The target is the bacterial ribonuclease P protein component: MKRRFRLRHRSDFERVRRAGKTIPHPLVLFVVAPNSLDTVRIGVVAGRVVGSAVQRNRAKRWLRACLQEFLPALPPGWDVVAFARRPIIEAGFWKTRAAVEESLKRAGLLPVNGKYERRLSE

The starting design is a 64-residue minibinder: MSEEAEFLKGVAYTVLEQAGINPEEVMEKFKVELKKNYPDSDKMSDTDVMELFLEFVTDYVEAQ

Co-folded model of the target and the binder:
Amino acid sequence: MKRRFRLRHRSDFERVRRAGKTIPHPLVLFVVAPNSLDTVRIGVVAGRVVGSAVQRNRAKRWLRACLQEFLPALPPGWDVVAFARRPIIEAGFWKTRAAVEESLKRAGLLPVNGKYERRLSE
Amino acid sequence: MSEEAEFLKGVAYTVLEQAGINPEEVMEKFKVELKKNYPDSDKMSDTDVMELFLEFVTDYVEAQ
Repeated sequence: MKRRFRLRHRSDFERVRRAGKTIPHPLVLFVVAPNSLDTVRIGVVAGRVVGSAVQRNRAKRWLRACLQEFLPALPPGWDVVAFARRPIIEAGFWKTRAAVEESLKRAGLLPVNGKYERRLSE
Repeated sequence: MSEEAEFLKGVAYTVLEQAGINPEEVMEKFKVELKKNYPDSDKMSDTDVMELFLEFVTDYVEAQ
């Protein structure tokens, strides 16, 4: 994911926490807040509840890949933080992708009726 | 409490407040469950405890 789309500063994470809308899901927790920019910024978080360092890095890579895929469809002016939840590794990549898509729809960042579909596998 | 633990607690409180739930009430329930499931929890770092709290809270609001 290109650097301009990454949420990087602690102060920005704190602002999103304080002002953001939370969207819970069994596999991920999304927090979204407006920003004053003409871009979308993405942060991903994976704590020790996810597992080992290898599993945490895998969860982060999966979340970044999913968000990268949806990025062209996201409106500008939003900061998005995705927290990996405990069962994410066991659930696997494709369930993680479905969770990300559903969470973005619930956040109002993807159209509900304009479902983004990938027909390569189910 | 550490900066990371405060951040995680804050996320958990925001989740509860947005679901219309009193965060202090859920914190008290969490303390009971923590002692039950992790008897040595007073030896855990505050960051680790708040990670568990965020998981508990997220499950809690999904069960409502």

The site combines a nonpolar patch, including target Phe13, Leu29 and Phe83, with basic residues such as Arg17, Arg48 and Arg85. Binder helix 1 covers much of the patch, while helix 3 presents acidic side chains to target Arg48 and Arg85. All structures and binding effects are computed, not measured, and may be mistaken.

## Candidate 1: E51D

E51D shortens a helix 3 glutamate that touches target Gly47 and Arg48 and hydrogen-bonds to the Arg48 and Val49 backbone. Against the starting design, the variant is predicted to bind more tightly, and it becomes the parent. Asp51 keeps both bonds and rests against target Gly47 and Val49, suggesting that a shorter acid fits this backbone more neatly.

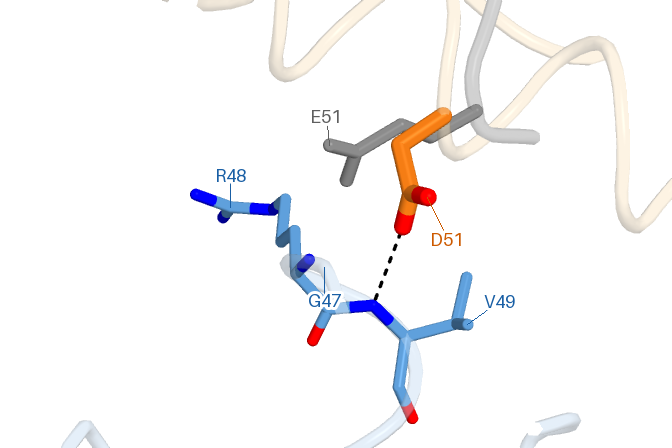
E51D beside target Gly47, Arg48 and Val49, with the old side chain gray, the new one orange and target residues blue. Only one of the repeated predictions is pictured each time, with dashes for its possible hydrogen bonds; the discussion ignores those that don't recur across predictions.

## Candidate 2: G10M

G10M adds a side chain in helix 1, where glycine only grazes target Arg17. The predicted verdict is a large gain, and the edit is kept. Met10 lies against target Val16 and Arg17. Filling this space, and replacing a poor helix former, probably outweighs the lost salt bridge between binder Glu3 and target Arg10.

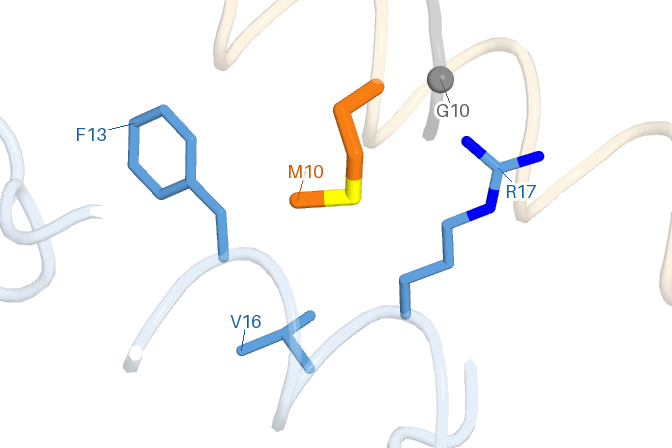
G10M with target Phe13, Val16 and Arg17.

## Candidate 3: F7W

F7W enlarges a helix 1 ring seated on target Phe13 and Phe83. The variant is expected to fall short of the parent and is set aside. Trp7 keeps both contacts and adds packing and a backbone hydrogen bond to target Leu7. These contacts do not explain the loss.

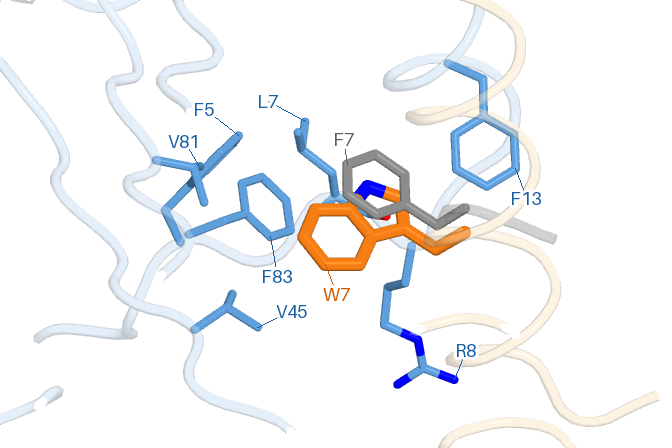
F7W among target Leu7, Phe13 and Phe83.

## Candidate 4: F7L

F7L replaces the same ring, on target Phe13 and Phe83, with a smaller branched group. It rates as much worse for predicted binding, so Phe7 stays. The leucine reaches only target Arg8, probably leaving the aromatic patch poorly covered.

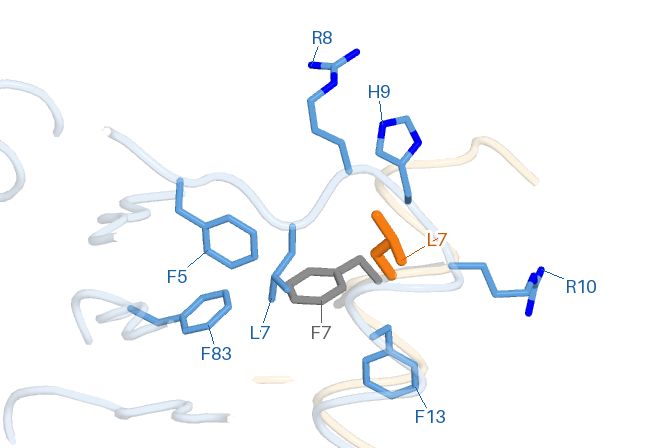
F7L near target Arg8, Phe13 and Phe83.

## Candidate 5: D48L and L54F

In helix 3, D48L removes a salt bridge to target Arg48, and L54F enlarges a residue touching target Leu29 and Phe83. Compared with the parent, predicted binding is far weaker, and neither edit is kept. No reliable bound arrangement emerges. Lost charge pairing or crowding could be responsible, but the pair does not separate them.

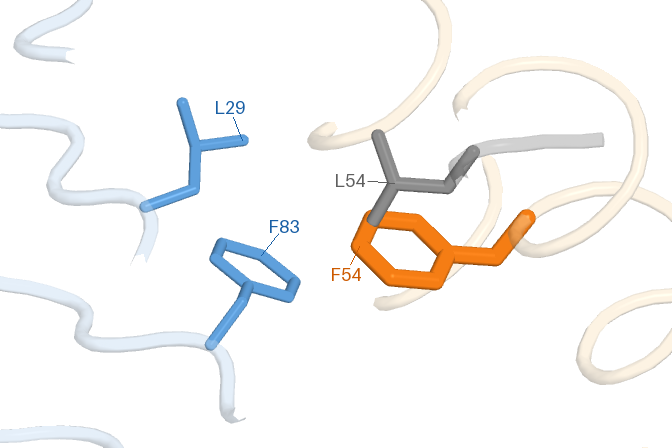
L54F with target Leu29 and Phe83.

## Candidate 6: E62Y

E62Y replaces a glutamate near the end of helix 3 that pairs with target Arg85. The computed result is a loss, and the parent stands. Tyr62 touches target Pro26 instead, which apparently does not repay the missing salt bridge.

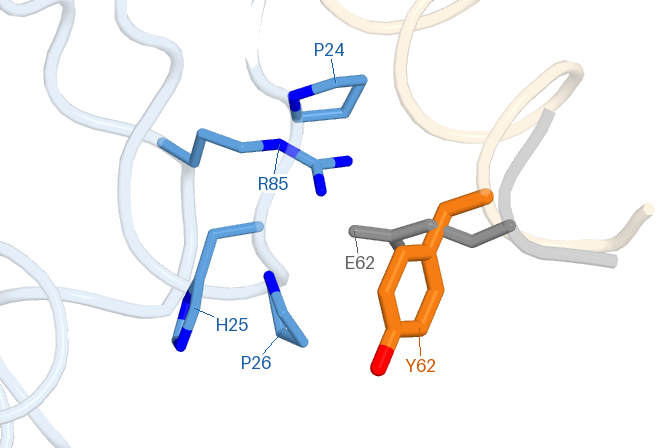
E62Y beside target Pro24, His25, Pro26 and Arg85.

## Candidate 7: D51L

D51L removes the carboxylate bonded to the backbone of target Arg48 and Val49. The variant is expected to trail the parent by a wide margin and is dropped. Its placement is uncertain, but leucine cannot accept those hydrogen bonds, as both acids can, which may account for the decline.

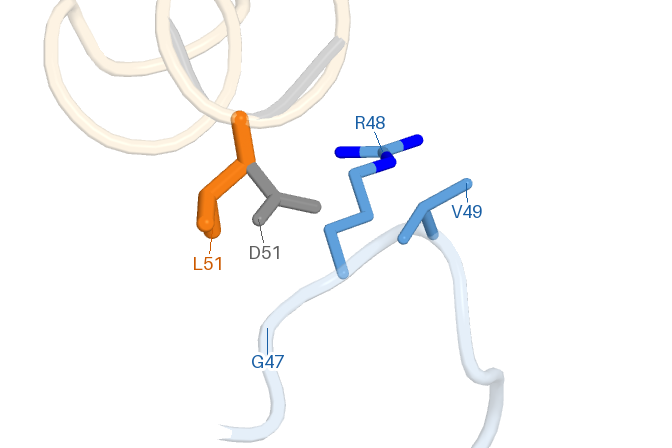
D51L laid onto the parent's pose, with target Gly47, Arg48 and Val49.

## Candidate 8: T14K

T14K lengthens a helix 1 residue that rests on target Thr22. It comes out ahead in predicted binding and is carried forward. Lys14 contacts target Gly20 and hydrogen-bonds to the Arg17 and Gly20 backbone. Reaching these carbonyls probably lets a positive side chain help even on a basic target.

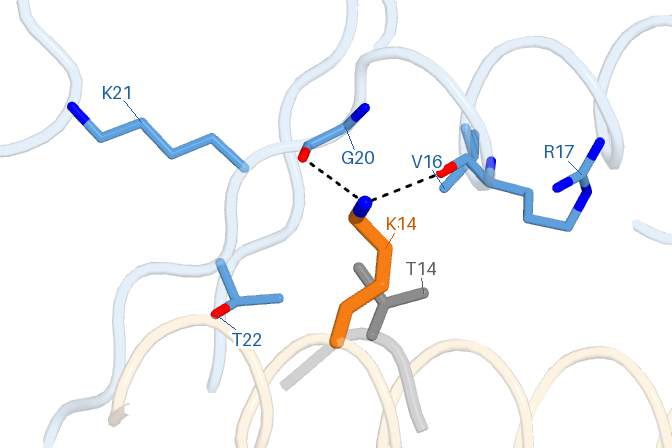
T14K with target Arg17, Gly20 and Thr22.

## Candidate 9: F7W

F7W recurs in the new parent, where Phe7 touches target Phe5, Leu7, Phe13, Val16 and Phe83. Relative to this parent, modelled binding is weaker, so Phe7 remains. Trp7 keeps all but the Phe5 contact, and binder Met10 loses touch with target Phe13. The larger ring may fit this pocket less well.

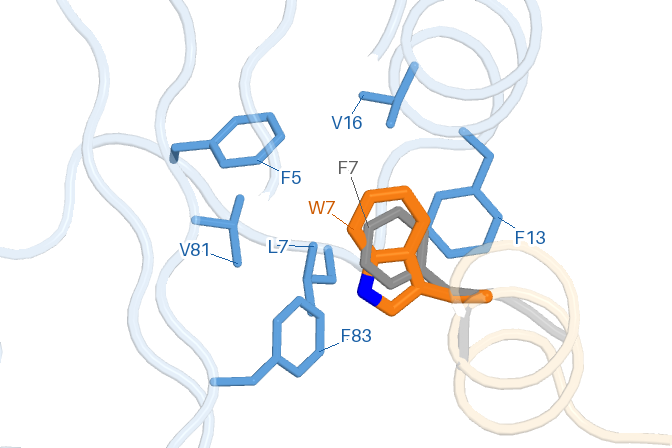
F7W among target Phe5, Leu7, Phe13, Val16 and Phe83.

## Candidate 10: D48N

D48N neutralizes the aspartate paired with target Arg48 while preserving its size. The predicted verdict is a large loss, and the edit is discarded. The complex cannot be modelled with confidence. Both variants lacking Asp48 fare badly, which suggests that its charge matters.

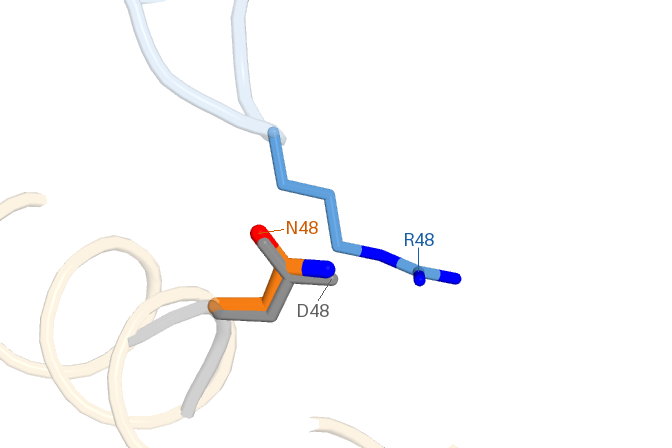
D48N laid onto the parent's pose, beside target Arg48.

## Candidate 11: E55Y

E55Y replaces a helix 3 glutamate that lies against target Val49, Arg85 and Arg86 and forms a salt bridge with Arg85. Binding is expected to fall far below that of the parent, which is retained. No dependable pose is found, and the ring may be too bulky for this position.

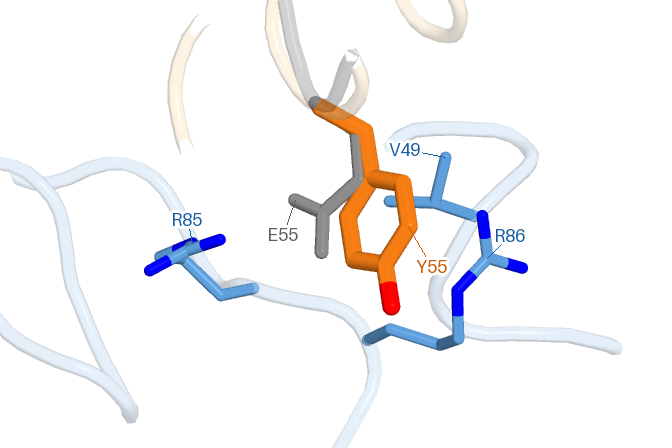
E55Y laid onto the parent's pose, with target Val49, Arg85 and Arg86.

## Candidate 12: E4D and L52F

E4D shortens a helix 1 residue that brushes target Arg8, and L52F enlarges a helix 3 residue touching target Arg48. The pair is a major setback for predicted binding and is dropped. Neither new residue holds a consistent contact, and packing is lost between binder Phe7 and target Phe5 and between binder Met44 and target Arg48. The binder may have shifted, though this candidate isolates neither edit.

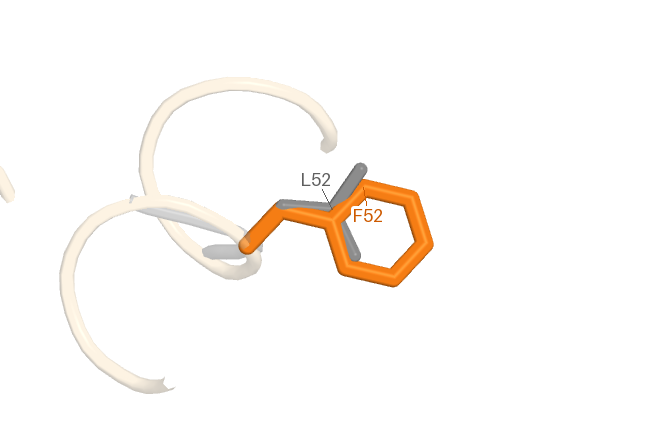
L52F with the parent laid onto the new pose and no target residue near enough to draw.

## Candidate 13: Q18D and E62L

Q18D alters a helix 1 glutamine that touches target Lys21 and hydrogen-bonds to Thr22, while E62L removes a salt bridge to target Arg85. Against the parent, predicted binding is tighter, and both edits are kept. Asp18 retains the bonds to the side chain and backbone of target Thr22, and Leu62 nestles against target Pro24, His25 and Pro26. Binder Asp51 loses its bond to target Val49. Broader loop contact than tyrosine made, or an acid near target Lys21, could contribute, but neither edit can be credited alone.

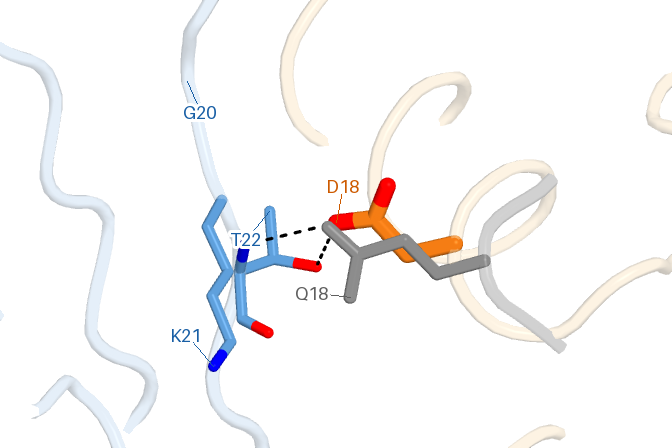
Q18D beside target Gly20, Lys21 and Thr22.

## Candidate 14: E4D

E4D now appears alone, at a glutamate with no lasting target contact. The computed verdict is roughly neutral, so the parent stays. Asp4 forms a salt bridge with target Arg6, perhaps too exposed to add much. This points to L52F as the likelier liability in candidate 12, although the parents differ.

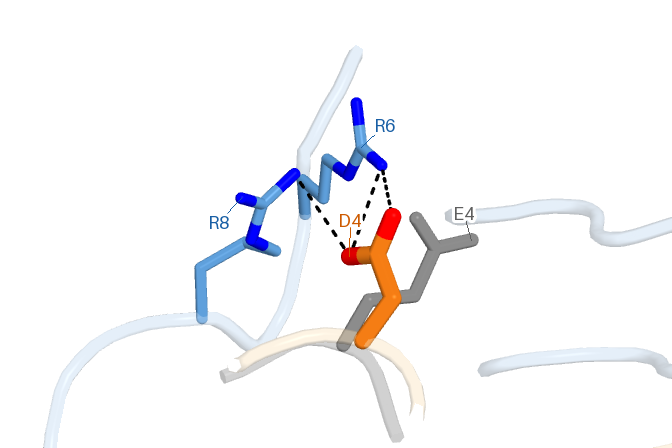
E4D with target Arg6 and Arg8.

## Candidate 15: E3V and E55Q

E3V changes a helix 1 residue that skims target Arg8 and Phe13. E55Q neutralizes the glutamate paired with target Arg85 and bonded to the Arg86 backbone. The variant is expected to roughly equal the parent and is not adopted. Val3 settles against target Arg8 and Phe13, while Gln55 hydrogen-bonds to target Arg85 and the Ala84 backbone. These bonds may replace the salt bridge, or the two edits may offset each other.

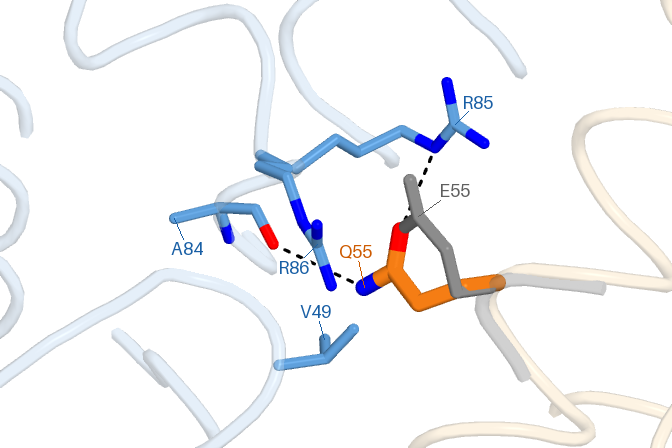
E55Q with target Val49, Ala84, Arg85 and Arg86.

## Candidate 16: E55R

E55R reverses the charge of the glutamate lying against target Val49, Arg85 and Arg86. It rates as far worse for predicted binding and is rejected. Of those contacts, Arg55 keeps only Val49, probably because the two target arginines repel it.

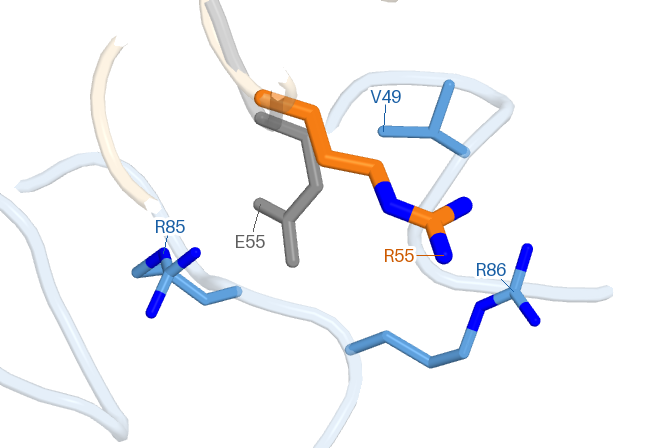
E55R with target Val49, Arg85 and Arg86.

## Final design and site preferences

The best design in the series carries G10M, T14K, Q18D, E51D and E62L: MSEEAEFLKMVAYKVLEDAGINPEEVMEKFKVELKKNYPDSDKMSDTDVMDLFLEFVTDYVLAQ

It is predicted to bind far better than the starting design, and its interface is modelled with confidence.

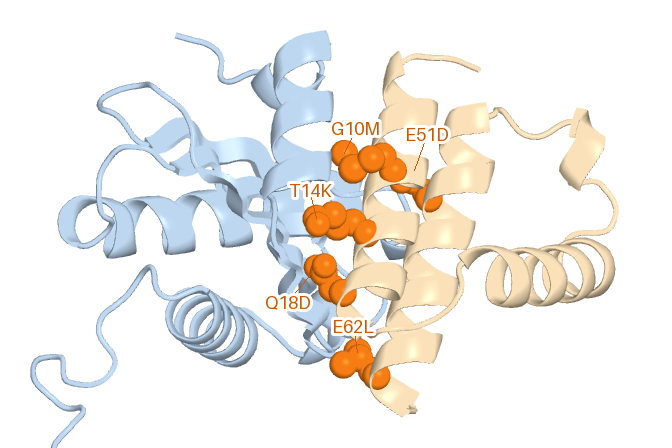
The final complex, with the target pale blue, the binder pale orange and side chains that differ from the start as orange spheres.

On binder helix 1, the predictions favor phenylalanine at position 7 against target Leu7 and Phe13, and methionine at 10 against target Val16 and Arg17. Binder Leu8, Val11 and Val15, with Leu54 from helix 3, cover target Leu29 and Phe83. Lysine at 14 reaches the target backbone, and a hydrogen-bonding residue at 18 engages target Thr22.

On helix 3, they favor acids at 48, 55 and 59 facing target Arg48 and Arg85, although glutamine at 55 is tolerated alongside Val3. Aspartate is preferred at 51, even though it is not among the final model's main contacts. Leucine at 62, assessed only together with Asp18, covers target Pro24 to Pro26. The predictions argue against tryptophan or leucine at 7, neutralizing 48, leucine at 51, tyrosine or arginine at 55, tyrosine at 62 and, less certainly, phenylalanine at 52.